Interviewer: The target is V-type ATP synthase subunit F from Acholeplasmataceae, and the starting binder is a nanobody. Residues are numbered sequentially along each chain.
Target sequence: MKKHDLVAIGHNENVYVFNAIGIESLIASKEELINIINEKVELGAKIFFISQKFSEEVNEIRKTFDSSYPILLMLAMDEDELSVGVKDLAQNVEKATGIKLF
Starting nanobody sequence: EVQLVESGGGLVQAGGFLRLSCELRGSTIGFYGFAWFRQAPGKEREFVAGMGFKTYYAEFVKGRFTISRDNAKSTVYLQMSSLKPEDTAIYFCARAKRVPDDPFSDNVDYWGRGTQVTVSS

Predicted structure:
Amino acid sequence: MKKHDLVAIGHNENVYVFNAIGIESLIASKEELINIINEKVELGAKIFFISQKFSEEVNEIRKTFDSSYPILLMLAMDEDELSVGVKDLAQNVEKATGIKLF
Amino acid sequence: EVQLVESGGGLVQAGGFLRLSCELRGSTIGFYGFAWFRQAPGKEREFVAGMGFKTYYAEFVKGRFTISRDNAKSTVYLQMSSLKPEDTAIYFCARAKRVPDDPFSDNVDYWGRGTQVTVSS
Repeated sequence: MKKHDLVAIGHNENVYVFNAIGIESLIASKEELINIINEKVELGAKIFFISQKFSEEVNEIRKTFDSSYPILLMLAMDEDELSVGVKDLAQNVEKATGIKLF
Repeated sequence: EVQLVESGGGLVQAGGFLRLSCELRGSTIGFYGFAWFRQAPGKEREFVAGMGFKTYYAEFVKGRFTISRDNAKSTVYLQMSSLKPEDTAIYFCARAKRVPDDPFSDNVDYWGRGTQVTVSS
């Protein structure tokens, strides 16, 4: 069974555009964020695309845990950013991570 | 499967020091909180030190112990100094279910088997 390496976590339904490019997508509260990350890492996730609305939480995680893995990438998930096509989103992810989605 | 494996315990004279290690196996160290608990004969298990977003120490520690982690080695440490006979106990490593919460016993998902620390007078 293949593990899902990529997960997107957003603050509203806009995160679900990531499903169109094969990325598991979830909505979380700020309080849920760390638990969700840990749970998905246990299932094999290595790279997370996280809404910039969680920037304070992500910065605290990076400062506190000083870990190379999992990789946490903050992306704007506002409606303006998500107006680009699915192909453009996939290209932006590849540029930021080096991982080709399709 | 997730396992916590403690080591570094032993017999030491009062005033001495020990470093306990807790290796996490079967999982990444992640963004989990970790803690040390201890249990002396005839007593209930009690919290010693923990780390999540903050570090926490039981009152009786009074600056004598330091909890730390080495993410590259998937290991949590308890550096113990100025040891007293009343520190004699089995010391257990624990992983918290949720990182933002205090790593008390009701917030633990995995326990180690413990390592014996004996402090002689």
No laboratory measurements stand behind this discussion: the structures and the effects on binding are all computed predictions.

Interviewer: What does Ser27His + Gly30Ser, in the first binding loop, CDR1, do to affinity for the target?

Designer: Reduces it, according to the predictions, so the start remains the current lead. Binder Ser27 makes only slight contact with the target's Glu42, and binder Gly30 only grazes the target's Asn38 and Phe65. With both replacements, the model cannot place either side chain with confidence. The contacts therefore don't explain the loss or say which replacement causes it.

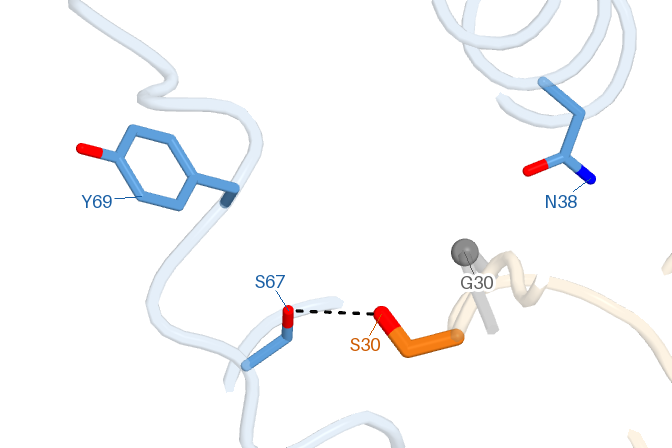
Gly30Ser in close-up, old side chain gray and new one orange, with target residues Asn38, Ser67 and Tyr69 in blue. Only one of the repeated predictions is pictured each time, with dashes for its possible hydrogen bonds; some don't hold up in repeat predictions, and the text doesn't count them.

Interviewer: Is Arg98Tyr, in the third loop, CDR3, bad news for binding?

Designer: No, it's predicted to be good news, and Tyr98 is carried forward in the new current lead. Arg98 rests against the target's Asn35. Tyr98 instead packs against the target's Ile34, while its own backbone hydrogen-bonds to Asn35. A likely reason is that an aromatic ring suits oily Ile34 better than a charged side chain does.

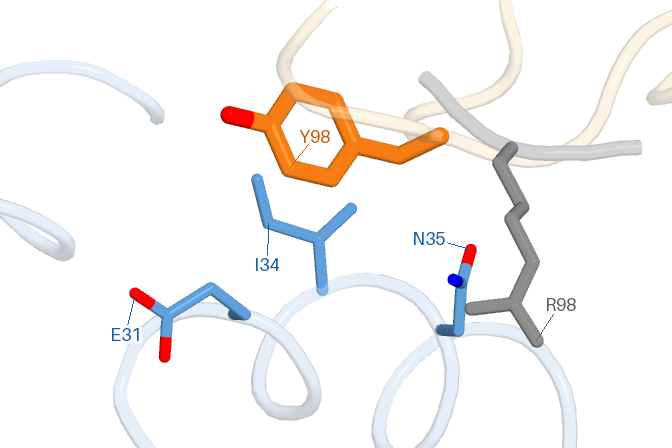
Arg98Tyr in close-up, with target residues Glu31, Ile34 and Asn35.

Interviewer: Does the Tyr32Ala + Phe53Tyr + Tyr98His variant lose or gain affinity relative to the current lead?

Designer: It loses affinity, by a large predicted margin, and the lead stands. In the lead, CDR1 Tyr32 packs on the target's Asn38 and hydrogen-bonds to its Glu42. Phe53, in the second loop, CDR2, fills a patch formed by the target's Ile34, Glu60, Ile61, Thr64 and Phe65, and Tyr98 covers Ile34. None of the three new side chains is placed confidently. Alanine can't replace tyrosine's ring or hydroxyl, which may contribute, but the three effects can't be separated.

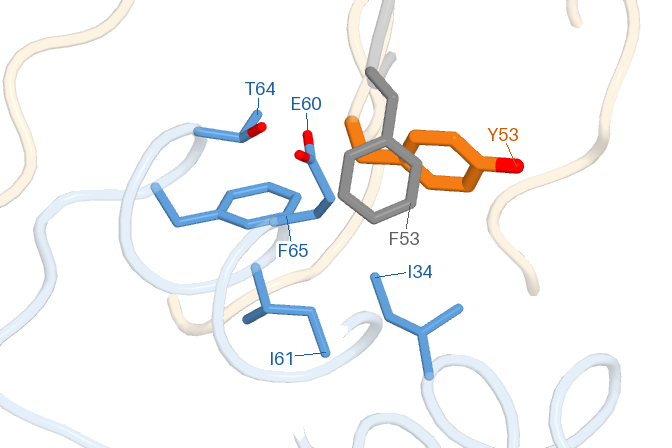
Phe53Tyr in close-up, with target residues Ile34, Glu60, Ile61, Thr64 and Phe65.

Interviewer: Better, worse or tie: how do you tag Thr28Ser + Gly52Asp + Phe53Leu?

Designer: Better, as predicted, and all three replacements are carried into the new current lead. In CDR1, Ser28 has a weaker hold on the target's Val41 than Thr28 had. In CDR2, Asp52 only grazes the target's Thr64 and Phe65, just as Gly52 did, while Leu53 keeps every neighbor Phe53 had. Binder Pro100, in CDR3, now also touches the target's Glu31. Leucine evidently suits this oily patch, but the contacts don't show which replacement brings the gain.

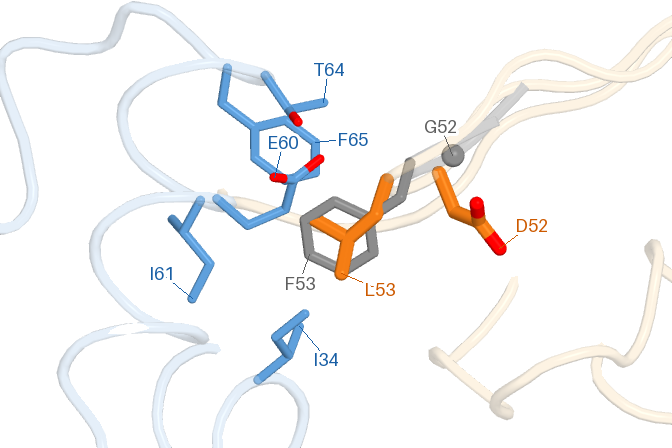
Phe53Leu and Gly52Asp in close-up, with target residues Ile34, Glu60, Ile61, Thr64 and Phe65.

Interviewer: What does Asp52Gln + Tyr98Ile do to affinity for the target?

Designer: Reduces it greatly in the predictions, so the current lead is unchanged. Gln52 touches the target as lightly as Asp52 did, and Ile98 keeps both the packing on the target's Ile34 and the backbone hydrogen bond to Asn35. The losses appear nearby: binder Leu53 lets go of the target's Glu60 and Phe65, and binder Pro100 of Glu31. Binder Lys97 gains contact with Asn35. Losing the aromatic ring at 98 may matter, though the pair leaves that open.

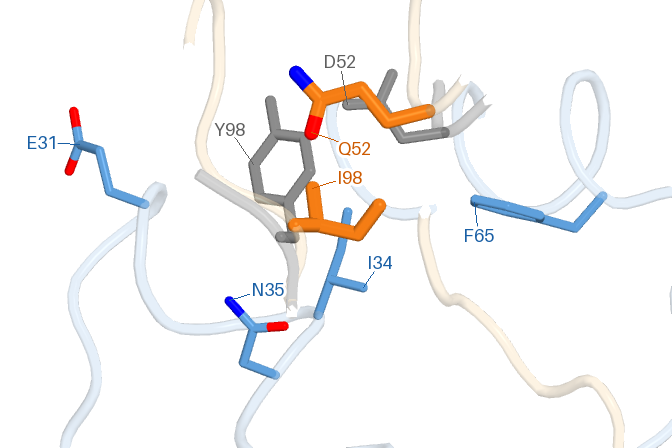
Tyr98Ile and Asp52Gln in close-up, with target residues Glu31, Ile34, Asn35 and Phe65.

Interviewer: Is Ser28Asp + Asp52Glu + Arg95Lys bad news for binding?

Designer: Yes, it's very bad news by prediction, and the lead holds. CDR3 Arg95 forms a salt bridge with the target's Glu42, while Ser28 and Asp52 touch the target only lightly. After the change, no confident placement exists for any of the three. Asp28 does put a negative charge in the region of acidic Glu42, a plausible handicap, but the blame can't be divided.

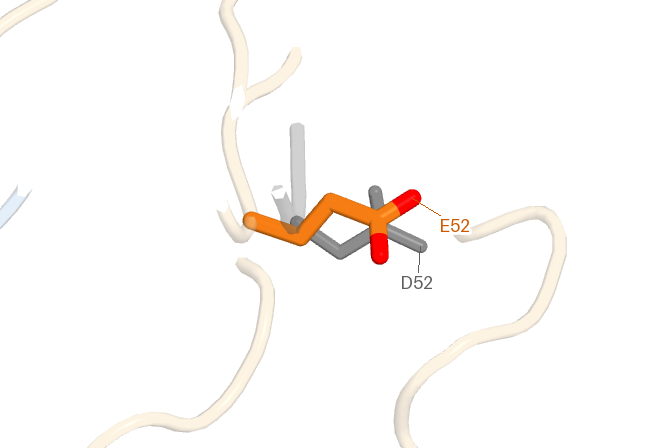
Asp52Glu in close-up, where no target residue is close enough to be drawn.

Interviewer: Does the Phe31Tyr + Asp52Tyr + Leu53Glu variant lose or gain affinity relative to the current lead?

Designer: It loses affinity, and the predicted drop is large, so nothing is carried forward. CDR1 Tyr31 keeps most of Phe31's oily surroundings and its backbone hydrogen bond to the target's Asn38, trading Leu72 for Ile34. Tyr52 still only grazes the target. Glu53, however, keeps just Thr64 out of Leu53's five neighbors, and binder Pro100 loses Glu31. A charged side chain is probably a poor fit for that largely oily patch.

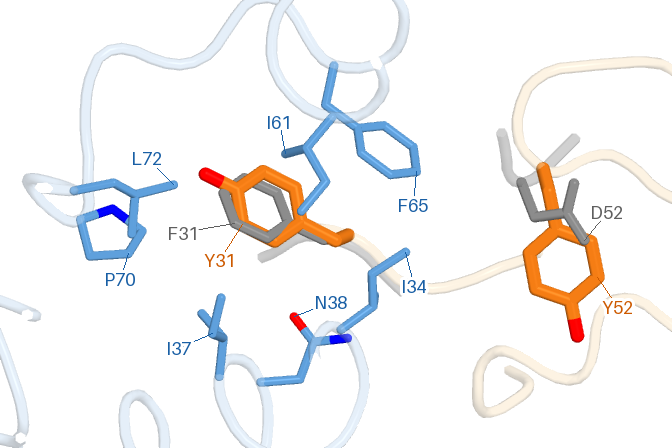
Phe31Tyr and Asp52Tyr in close-up, with target residues Ile34, Ile37, Asn38, Ile61, Phe65, Pro70 and Leu72.

Interviewer: Better, worse or tie: how do you tag Gly30Pro + Leu53Ile + Lys97Glu?

Designer: Worse, on the predictions, and the current lead stays. Pro30 actually gains packing on the target's Asn38, Val41 and Pro70. Ile53 keeps only Glu60 from Leu53's patch, adding a backbone hydrogen bond to Thr64, and Glu97 touches Asn35 as faintly as Lys97 did. Meanwhile binder Tyr32 and Arg95 both lose their polar links to the target's Glu42. Those losses may outweigh proline's new contacts, though no single replacement can be blamed.

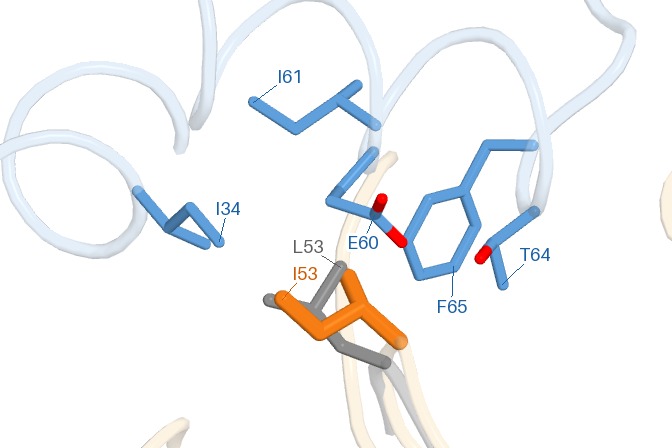
Leu53Ile in close-up, with target residues Ile34, Glu60, Ile61, Thr64 and Phe65.

Interviewer: What does Ser28Arg + Lys97Leu + Tyr98Phe do to affinity for the target?

Designer: Reduces it, the predictions say, leaving the lead in place. Arg28 reaches the target's Tyr69 instead of Val41. Leu97 still just brushes Asn35, and Phe98 keeps Tyr98's packing on Ile34 and its backbone hydrogen bond to Asn35. Phenylalanine lacks tyrosine's hydroxyl, which might count, but the listed contacts don't settle the cause.

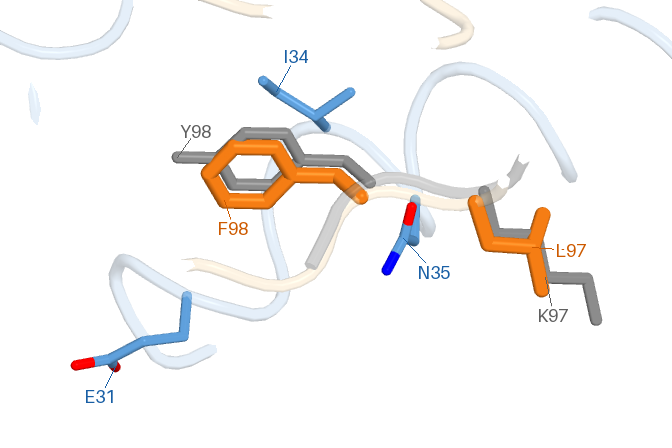
Tyr98Phe and Lys97Leu in close-up, with target residues Glu31, Ile34 and Asn35.

Interviewer: Is Arg95Lys by itself bad news for binding?

Designer: Yes, it's predicted to be very bad news, and Arg95 stays in the lead. This time the replacement is isolated and confidently placed: Lys95 still forms a salt bridge with the target's Glu42. Keeping the positive charge is evidently not enough. Arginine's larger charged group may suit the site better, but the contacts alone don't show why.

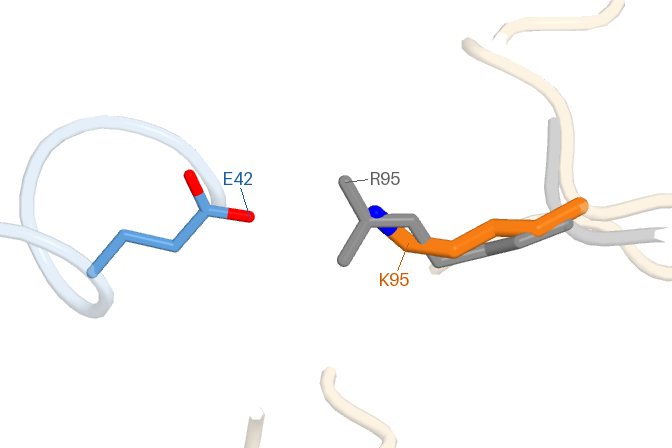
Arg95Lys in close-up, with target residue Glu42.

Interviewer: Does the Gly30Gln + Phe31Leu + Leu53Gln variant lose or gain affinity relative to the current lead?

Designer: It loses affinity, again by a wide predicted margin, and the lead is kept. Phe31 packs among the target's Ile37, Ile61, Phe65, Pro70 and Leu72, with Leu53 on the neighboring patch. None of the three replacements has a trustworthy placement. Polar glutamine at 53 probably suits the oily surface poorly, but Leu31 and Gln30 may share the cost.

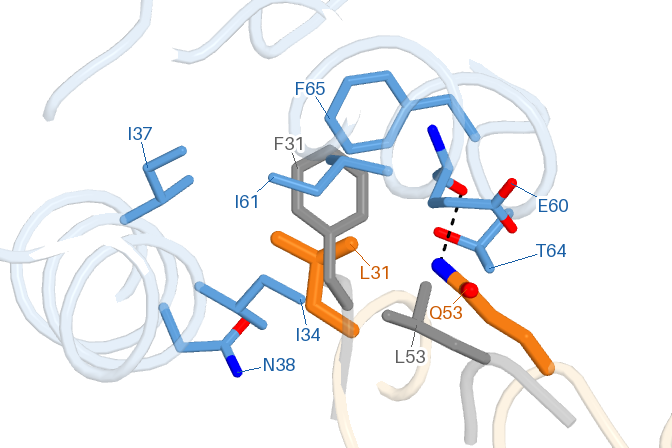
Phe31Leu and Leu53Gln in close-up, with target residues Ile34, Ile37, Asn38, Glu60, Ile61, Thr64 and Phe65.

Interviewer: Better, worse or tie: how do you tag Gly30His + Tyr98Asn?

Designer: Worse, and far worse in the predictions; the lead is unchanged. Neither new side chain can be placed confidently. Asn98 is small and polar, so it likely makes a weak substitute for the ring on the target's Ile34. His30's share is unknown.

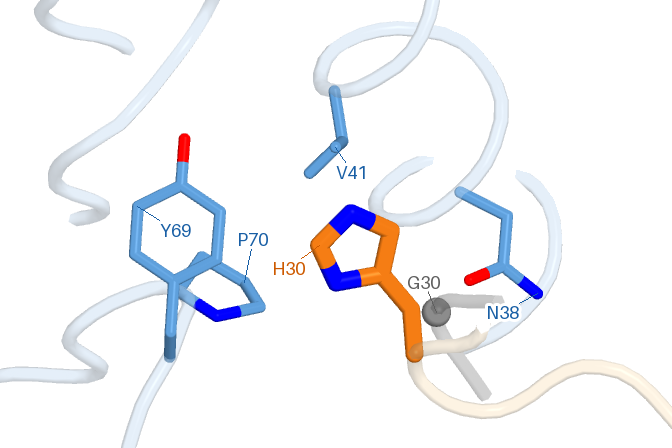
Gly30His in close-up, with target residues Asn38, Val41, Tyr69 and Pro70.

Interviewer: What does Asp52Glu, tested alone, do to affinity for the target?

Designer: Reduces it, by prediction, so Asp52 remains. Glu52 has the same faint contact with the target's Thr64 and Phe65 and the same charge. Only the side chain's length differs, and the contacts don't explain why that should matter.

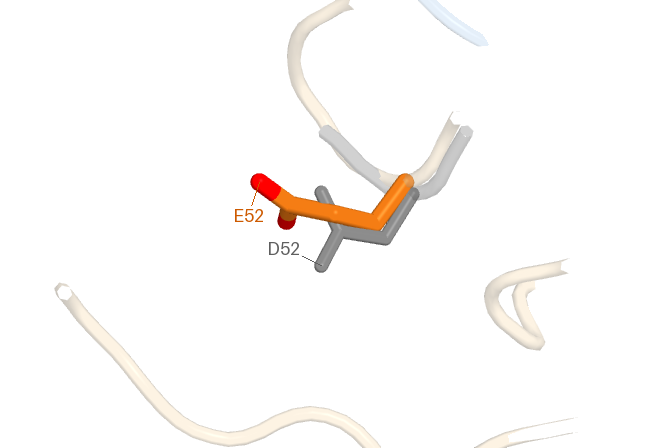
Asp52Glu alone in close-up, where no target residue is close enough to be drawn.

Interviewer: Is Ser27Pro bad news for binding?

Designer: No, neither good nor bad: the prediction is about level, and the lead keeps Ser27. In the lead, Ser27 hydrogen-bonds to the target's Glu42. Pro27 has no hydroxyl to do so and simply packs against Glu42, while binder Pro100 loses Glu31. Apparently neither contact is worth much here.

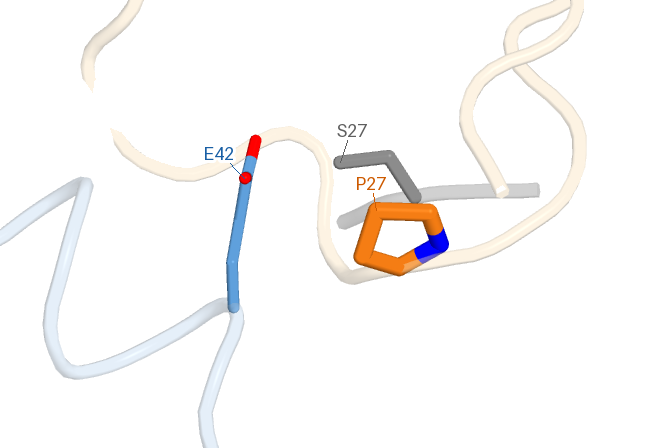
Ser27Pro in close-up, with target residue Glu42.

Interviewer: Does the Tyr98Ile variant, with nothing else changed, lose or gain affinity relative to the current lead?

Designer: It loses affinity, with a large predicted fall, and Tyr98 stays. Ile98 still packs on the target's Ile34 and keeps the backbone hydrogen bond to Asn35; the only listed loss is binder Ser27's hydrogen bond to Glu42. Since isoleucine is oily too, the position seems to need tyrosine's aromatic character, not just greasiness.

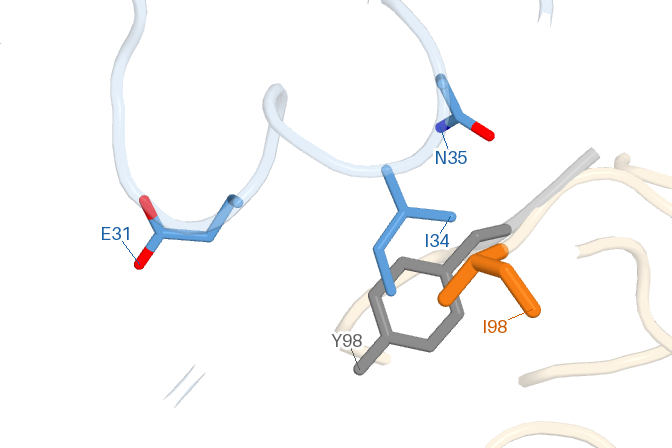
Tyr98Ile alone in close-up, with target residues Glu31, Ile34 and Asn35.

Interviewer: Better, worse or tie: how do you tag Ser28Thr + Gly30Ser?

Designer: Better, in the predictions, and both replacements join the new current lead. Thr28, the starting residue, packs on the target's Val41 again, and Ser30 adds a light touch there to its grazing of Asn38 and Phe65. Binder Pro100 loses Glu31. Threonine's extra methyl group plausibly helps against oily Val41, but Ser30's share isn't isolated.

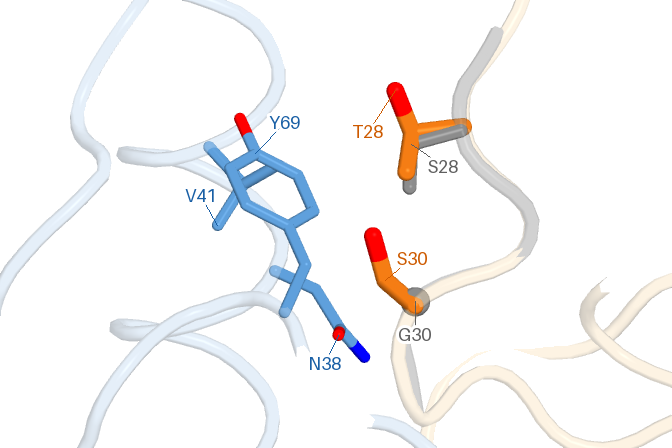
Ser28Thr and Gly30Ser in close-up, with target residues Asn38, Val41 and Tyr69.

Interviewer: What does Ser27His + Ser30Gln + Phe31Ile do to affinity for the target?

Designer: Reduces it sharply, as modelled, and the lead stands. None of the three CDR1 replacements is confidently placed. Ile31 is oily but not aromatic, which may cost packing in Phe31's pocket, though the other two could also contribute.

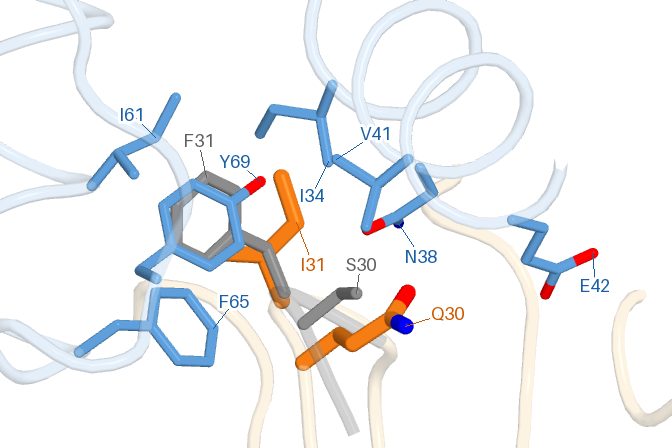
Phe31Ile and Ser30Gln in close-up, with target residues Ile34, Asn38, Val41, Glu42, Ile61, Phe65 and Tyr69.

Interviewer: Is Asp52Gln + Leu53Ala + Tyr98His bad news for binding?

Designer: Yes, very bad news by prediction, so the lead is kept. Ala53 retains only the target's Glu60, plus a backbone hydrogen bond to Thr64; it is probably too small to cover the patch. Gln52 and His98 keep the contacts of the residues they replace, yet either may add to the loss.

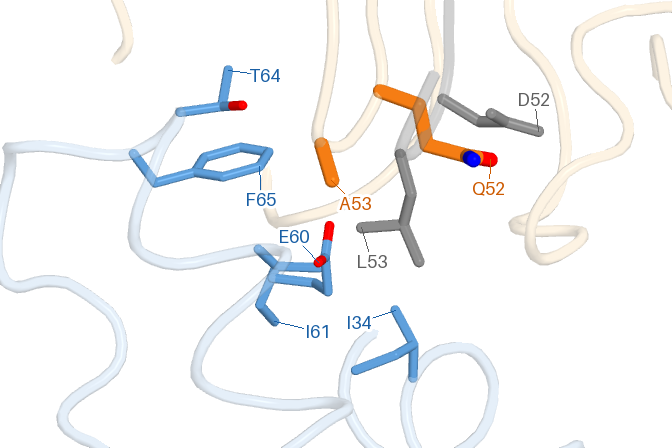
Leu53Ala and Asp52Gln in close-up, with target residues Ile34, Glu60, Ile61, Thr64 and Phe65.

Interviewer: Which design is the overall best, and how does it differ from the start?

Designer: It is the lead set by Ser28Thr + Gly30Ser. Relative to the start it carries Gly30Ser, Gly52Asp, Phe53Leu and Arg98Tyr, and it is predicted to bind far better. Confidence in its modelled interface is only moderate.
Final nanobody sequence: EVQLVESGGGLVQAGGFLRLSCELRGSTISFYGFAWFRQAPGKEREFVAGMDLKTYYAEFVKGRFTISRDNAKSTVYLQMSSLKPEDTAIYFCARAKYVPDDPFSDNVDYWGRGTQVTVSS

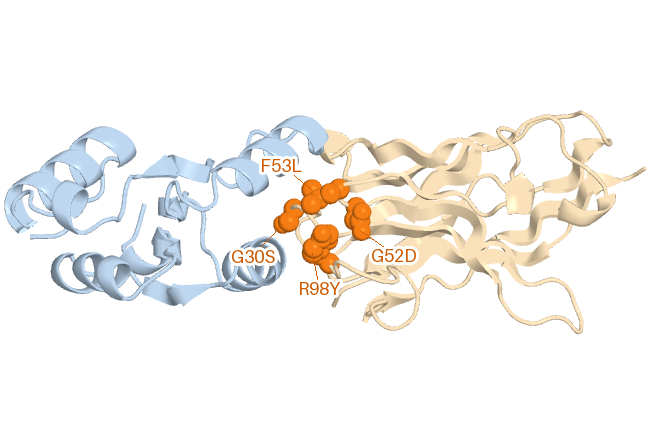
The whole final complex, target pale blue and binder pale orange, with the side chains that differ from the start as orange spheres.

Interviewer: What does this target want from a binder?

Designer: The predictions favor oily and aromatic side chains over the target's greasy surface, flanked by a positive charge at its Glu42. At binder position 98, they favor tyrosine: isoleucine alone fares far worse, even with the same direct contacts. At 95, they favor arginine, since lysine alone is far worse despite keeping the salt bridge.

At 31, phenylalanine sits among Ile37, Ile61, Phe65, Pro70 and Leu72, and every variant that replaces it falls far behind, though always alongside other changes. At 53, leucine is the best choice seen; glutamate, glutamine, alanine and isoleucine all appear in losing combinations, so polar, small or reshaped side chains look risky there. Tyr32, which reaches Asn38 and Glu42, is best kept, on the evidence of one mixed variant.

At 52, aspartate is favored over glutamate, for reasons the contacts don't reveal. Position 28 seems to suit threonine against Val41, and 30 accepts serine, both with the doubt that comes from paired changes. Position 27 looks tolerant, at least of proline. The main things to avoid are trading away the ring at 98 or the arginine at 95, and assuming that a preserved contact means preserved affinity.